# Minibinder design against a Methylococcaceae adenylate cyclase

Target, adenylate cyclase from Methylococcaceae: MPAQRELLLYAVVLKPVPPLIATSNNVKNEKTIMALEIEHKFLVANEGWRDHIQKSATYKQGYLSSLPTSSIRVRIADTQAWLNIKSATIGTERLEFEYEIPLADAEQILTMLCNKPLIEKTRYFVPNENNIWEIDEFAGDNQGLVVAEIELHEAGQHFMKPPWLGAEVTHDLRYYNNNLAINPYKNWRNK

Starting binder: QSLEELVEEVAEEAFGELTPQQIAFKEFFLKQYKAEMEELGITTYSKDDVLDAFVQMYHEQYGD

A model of the two together, with the target as the first chain:
Amino acid sequence: MPAQRELLLYAVVLKPVPPLIATSNNVKNEKTIMALEIEHKFLVANEGWRDHIQKSATYKQGYLSSLPTSSIRVRIADTQAWLNIKSATIGTERLEFEYEIPLADAEQILTMLCNKPLIEKTRYFVPNENNIWEIDEFAGDNQGLVVAEIELHEAGQHFMKPPWLGAEVTHDLRYYNNNLAINPYKNWRNK
Amino acid sequence: QSLEELVEEVAEEAFGELTPQQIAFKEFFLKQYKAEMEELGITTYSKDDVLDAFVQMYHEQYGD
Repeated sequence: MPAQRELLLYAVVLKPVPPLIATSNNVKNEKTIMALEIEHKFLVANEGWRDHIQKSATYKQGYLSSLPTSSIRVRIADTQAWLNIKSATIGTERLEFEYEIPLADAEQILTMLCNKPLIEKTRYFVPNENNIWEIDEFAGDNQGLVVAEIELHEAGQHFMKPPWLGAEVTHDLRYYNNNLAINPYKNWRNK
Repeated sequence: QSLEELVEEVAEEAFGELTPQQIAFKEFFLKQYKAEMEELGITTYSKDDVLDAFVQMYHEQYGD
């Protein structure tokens, strides 16, 4: 919830609540300049994070389209499913649409229409100091990969590194979902 | 060093060998970043800033 709460505070301009998006073709009513936020990604050095799990969700997701101008993704998280359409835009405006869809439809879309392989993972929420870490333990074609993420609210914000934290991979885009969907971990050349 | 050359270096650092889809993303990023820098009147570029923006745009486009 902390990462979602922070996103909601920033996303009042960028990602309004679903009903507002559903009732408006264009929901950008504030011209607020959003500060750029980069999630920092890390590997883990050990299993110590497992002792501090607050909650988890099991995800299965896939892409219908991964164009630079727009991406279309379907995700099942536990028993709920969403269709997500978004564009990244440098500047003051970003568009994102997210619609909850029937689980049965999401299953068919993932199975029949999405690019393969799918991304399968369990996301664990792990508090440490004043931060909530999101730790993705991948399954399927990405089994063996564990990635820890933290979203900072200011560039250069300092945070306490948990003792289980491993090497930073923030600038290695191989660890990102869209790249794992094209080049799954099982295919990496582990030298 | 031109912005085009810098973005090429950043993309290779971030992806390694580029696929056609990653080349398309690189070209989209260059177009958007160049336009924003021109609008702000910025003509000198830091590799760290470009890399951070590149990674952030990729994450926002395709991440959670």

All structures and binding outcomes here were computed, and none came from an experiment.

Candidate 1. T19I was predicted to stabilize the complex. The binder's loop threonine had no lasting contact with the target, whereas isoleucine packed against target I182, and binder F15 also reached target N179. The added hydrophobic contact probably outweighed the hydrogen bonds lost at binder E60 and Y62. This design became the template for further mutations.

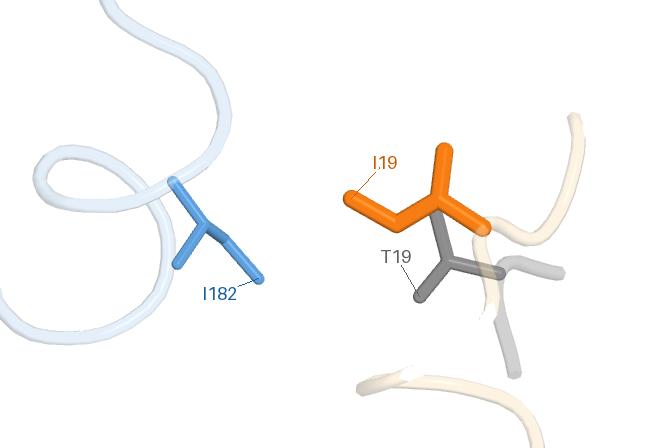
T19I beside target I182, with the old side chain in gray, the new one in orange and target residues in blue. Dashes in these pictures mark polar contacts in a single prediction; the text goes by what most predictions agree on, which may be fewer bonds.

Candidate 2. F15L was predicted to destabilize the complex and was dropped. In the binder's first helix, phenylalanine had touched both L173 and N179 of the target. Leucine kept only L173, suggesting that hydrophobicity without the ring's reach was insufficient.

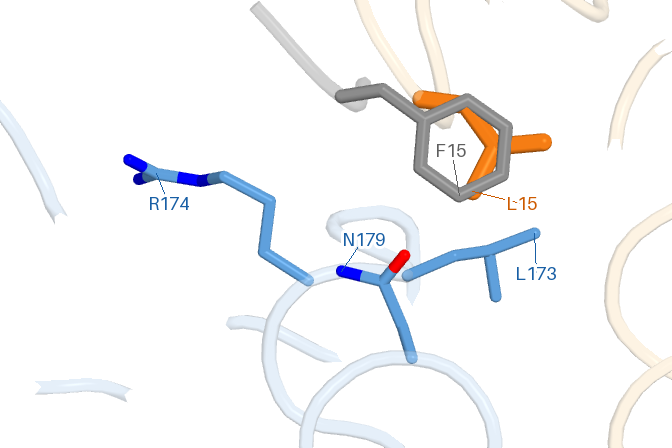
F15L with target L173, R174 and N179.

Candidate 3. With F15E, predicted stability also fell, so phenylalanine stayed. Glutamate likewise kept target L173 and lost N179. That a charged and a nonpolar replacement gave up the same contact pointed to the ring's size and shape as the useful features.

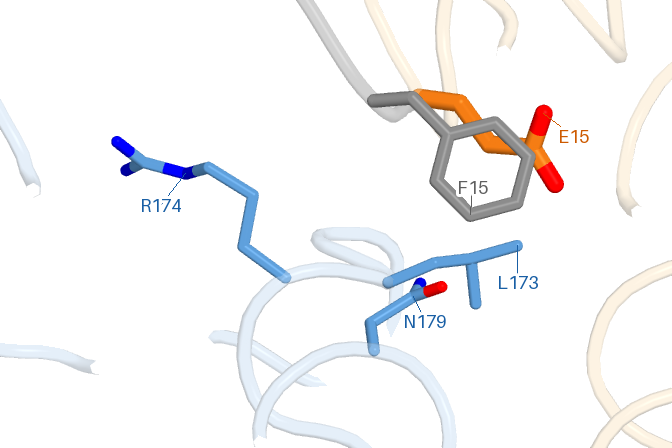
F15E with target L173, R174 and N179.

Candidate 4. D48E+H59Y, both in the binder's third helix, was predicted to stabilize the complex and became the template. Position 48 had no steady target contact either way. At 59, tyrosine gave up histidine's hydrogen bond to target E39, kept Y176 and added packing against I38. The larger ring was a plausible cause, though this pair alone could not establish that.

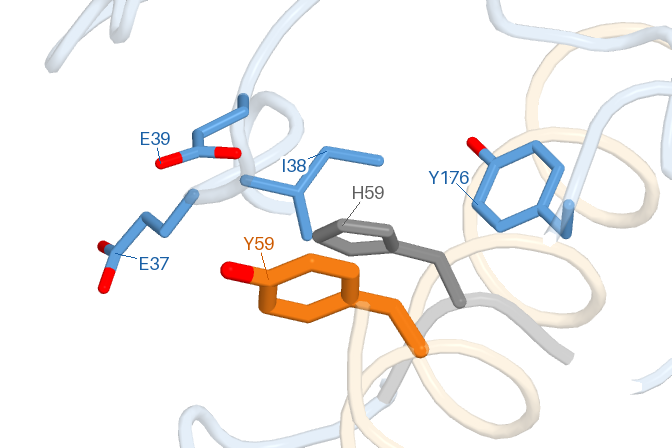
H59Y with target E37, I38, E39 and Y176.

Candidate 5. A14S left predicted stability essentially unchanged and was not adopted. Like alanine, the binder's serine rested against target L173 and shared a backbone-to-backbone hydrogen bond with it. The hydroxyl added no new interaction.

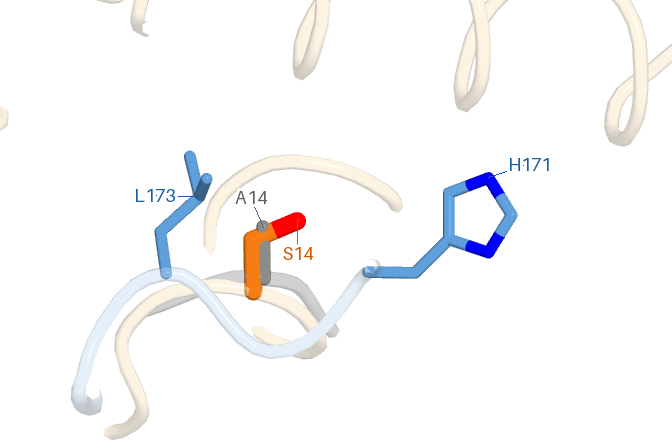
A14S with target H171 and L173.

Candidate 6. Y62I was predicted to stabilize the complex and was carried forward. In the binder's tail, tyrosine had hydrogen-bonded to the backbone of target S66 and L67. Isoleucine instead lay against the target's strand residues S71, R73, N84 and K86, and its backbone bonded to target Y63. Binder F29, Q32 and Y33 also gained packing on target I90. The compact, branched side chain apparently fitted the strands well enough to offset several lost hydrogen bonds.

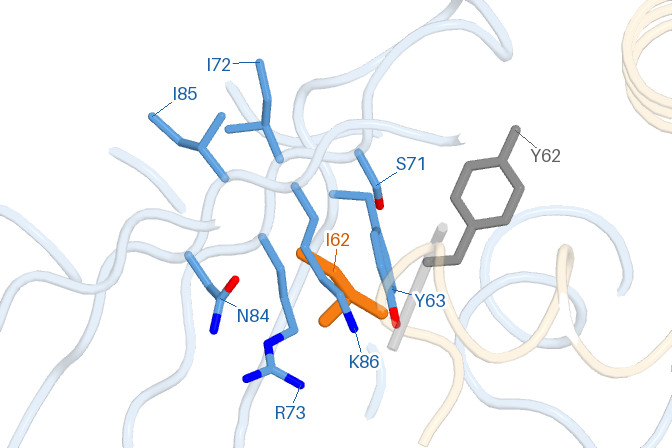
Y62I with target Y63, S71, R73, N84, K86 and their neighbors.

Candidate 7. Q22N was predicted to destabilize the complex severely, and the template was kept. This residue in the binder's second helix still hydrogen-bonded to target N179, but the pose shifted, separating binder F15 from N179 and binder F29 and Q32 from target I90. Holding the bond with a shorter amide may have pulled the binder out of place.

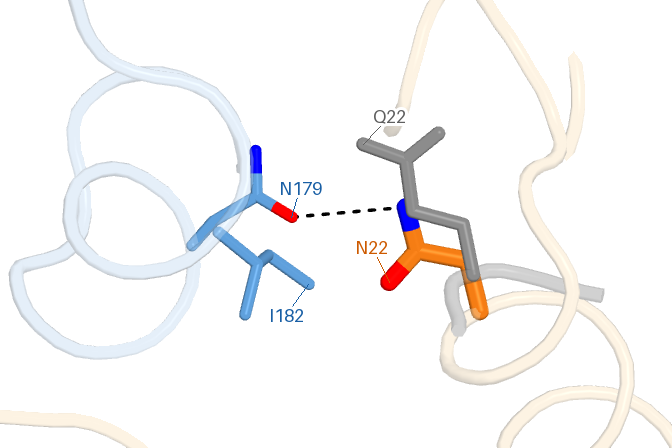
Q22N with target N179 and I182.

Candidate 8. I19V lowered the complex's predicted stability and was set aside. One carbon shorter than isoleucine, the binder's valine only grazed target I182. Together with the original threonine, which is similar in size to valine, this suggested that the contact needed isoleucine's length.

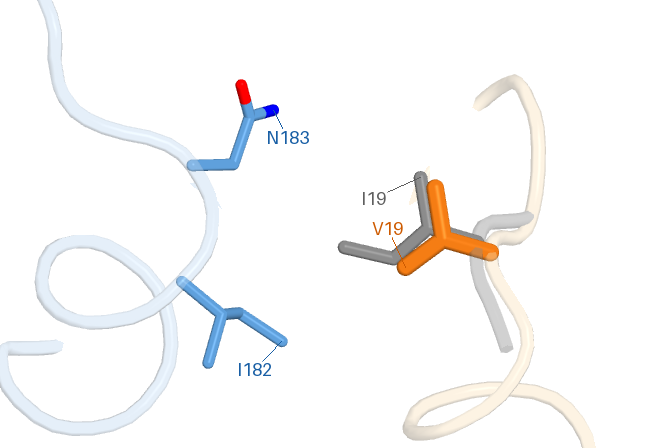
I19V with target I182 and N183.

Candidate 9. For F29Y+Q56M, the prediction was strong destabilization, and neither mutation was kept. Binder F29 had packed on target I90, while binder Q56 had touched target L20, L36 and E37 and hydrogen-bonded to the E37 backbone. Neither replacement held a steady contact, and the pose moved. Methionine cannot donate that bond, and tyrosine's hydroxyl may have suited the nonpolar patch poorly, but their effects could not be separated.

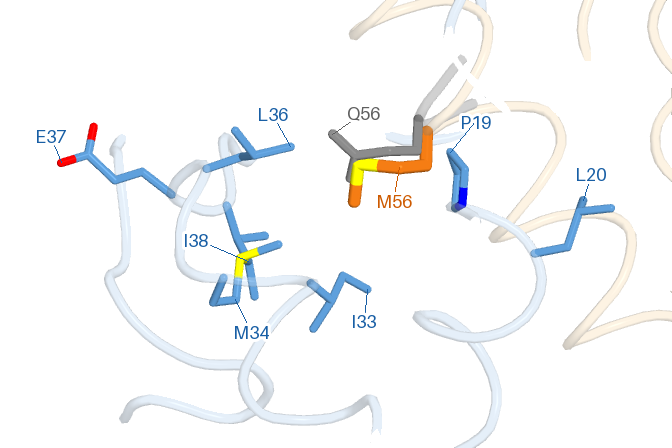
Q56M with target L20, L36, E37 and nearby residues.

Candidate 10. Y58N was predicted to destabilize the complex sharply and was discarded. From the binder's third helix, tyrosine had covered target L173, Y176, N178 and N179. Asparagine hydrogen-bonded to the last two but packed only on L173, and binder Q56 and Y59 lost contacts as well. Polar bonds seemed a poor substitute for the ring's broad surface.

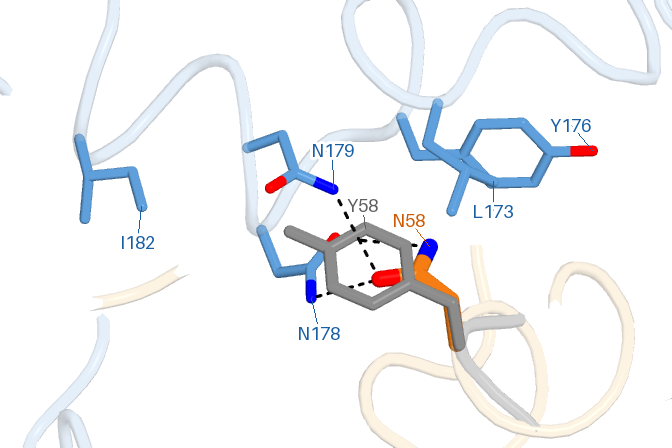
Y58N with target L173, Y176, N178, N179 and I182.

Candidate 11. Y59H, a reversion, brought a large predicted destabilization, so tyrosine remained. Histidine recovered the hydrogen bond to target E39 but lost I38, and binder Q56 came away from target L20 and E37. Because binder E48 stayed in place, this supported tyrosine as the useful part of candidate 4.

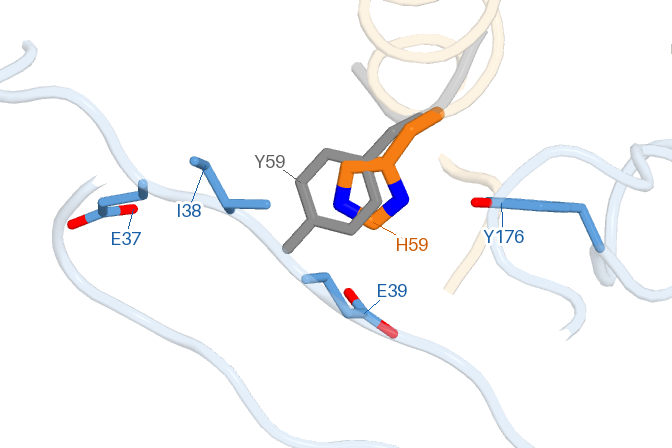
Y59H with target E37, I38, E39 and Y176.

Candidate 12. Y33K+L51V was predicted to leave the complex much less stable and was not retained. Binder Y33 had packed on target I21 and I90, a nonpolar pair that lysine did not engage. Valine at 51 still touched target H171, although binder D52 lost its hydrogen bond there. Removing the ring was a likely cost, but neither mutation was tried alone.

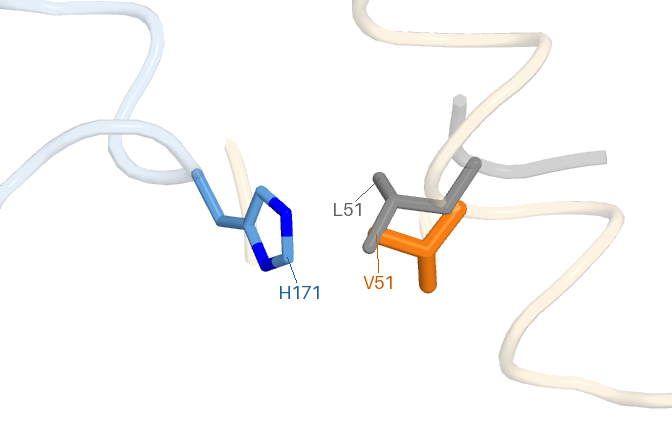
L51V with target H171.

Candidate 13. E36I+I42T was predicted to destabilize the complex, leaving the template as it was. Binder E36 had touched target I21 and I90, and isoleucine, though more hydrophobic, kept only I90. Binder loop position 42 had no stable target contact before or after. Binder Q56 again lost target L20 and E37, and the decline could not be assigned to either mutation.

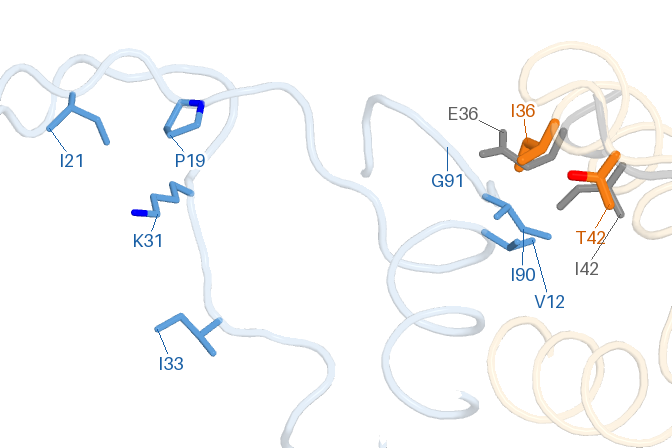
E36I+I42T with target I21, I90 and surrounding residues.

Candidate 14. G63R was predicted to destabilize the complex heavily and was dropped. In the binder's tail, glycine had shared a backbone hydrogen bond with target N177. Arginine's backbone bonded to target K86 instead, its positive charge sat near target R94, and the pose changed. Charge repulsion, added bulk and lost backbone flexibility could all have contributed.

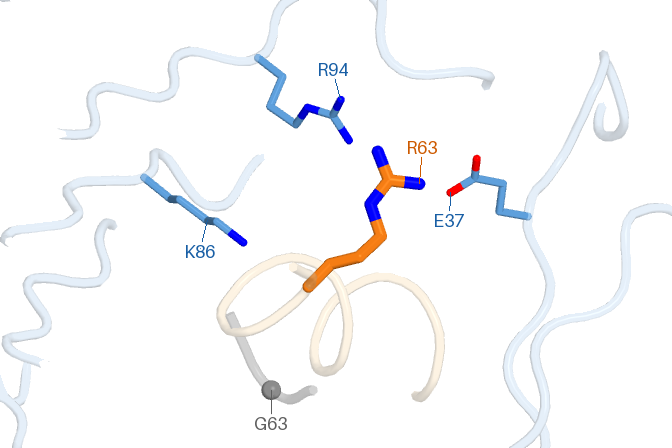
G63R with target E37, K86 and R94, the old binder laid onto the new pose.

Candidate 15. After Q21I, predicted stability was far lower, and glutamine was kept. The binder's glutamine had packed against target I182, while isoleucine merely brushed that residue, S66 and P68. Binder F15 and Q56 also lost contacts. The longer, more flexible side chain probably reached I182 more easily.

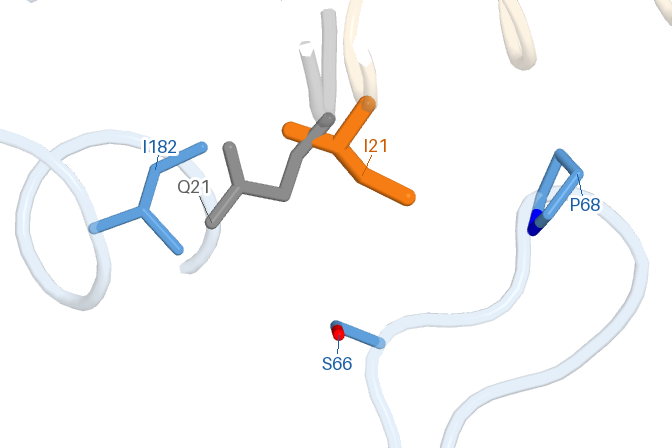
Q21I with target S66, P68 and I182.

The best design overall was candidate 6, carrying T19I+D48E+H59Y+Y62I. It was predicted to form a far more stable complex than the starting binder, with a confidently modelled interface.

Final binder: QSLEELVEEVAEEAFGELIPQQIAFKEFFLKQYKAEMEELGITTYSKEDVLDAFVQMYYEQIGD

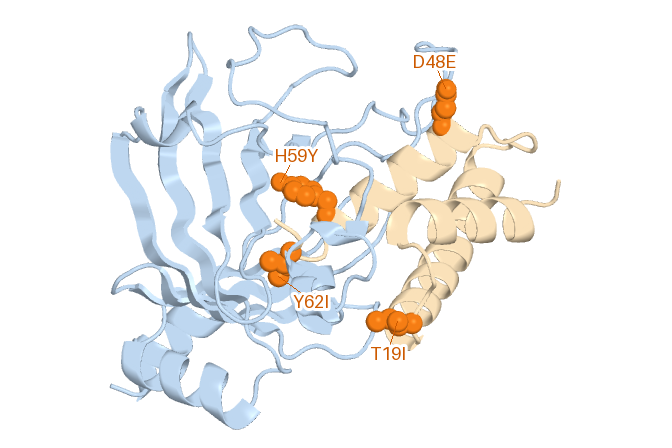
The whole final complex, with the target in pale blue, the binder in pale orange and side chains that differ from the start as orange spheres.

## What the predictions favored

Around target L173, Y176, N178 and N179, the predictions favored aromatic rings at binder F15 and Y58, with Y59 extending the packing to target I38. Target I182 was best met by binder I19 and Q21, and target N179 by the full length of binder Q22. Position 14 accepted either alanine or serine. In the tail, isoleucine at 62 suited the target's strands, and glycine was preferred to arginine at 63.

Binder F29 and Y33 on target I90, and binder Q56 on the target E37 backbone, also appeared worth preserving, although they were mutated only in pairs. The predictions argued against shortening side chains that just reached their partners, trading aromatic packing for hydrogen bonds, and placing positive charge near target R94. Added hydrophobicity was favored where it came with new packing, and disfavored where existing contacts were simply lost.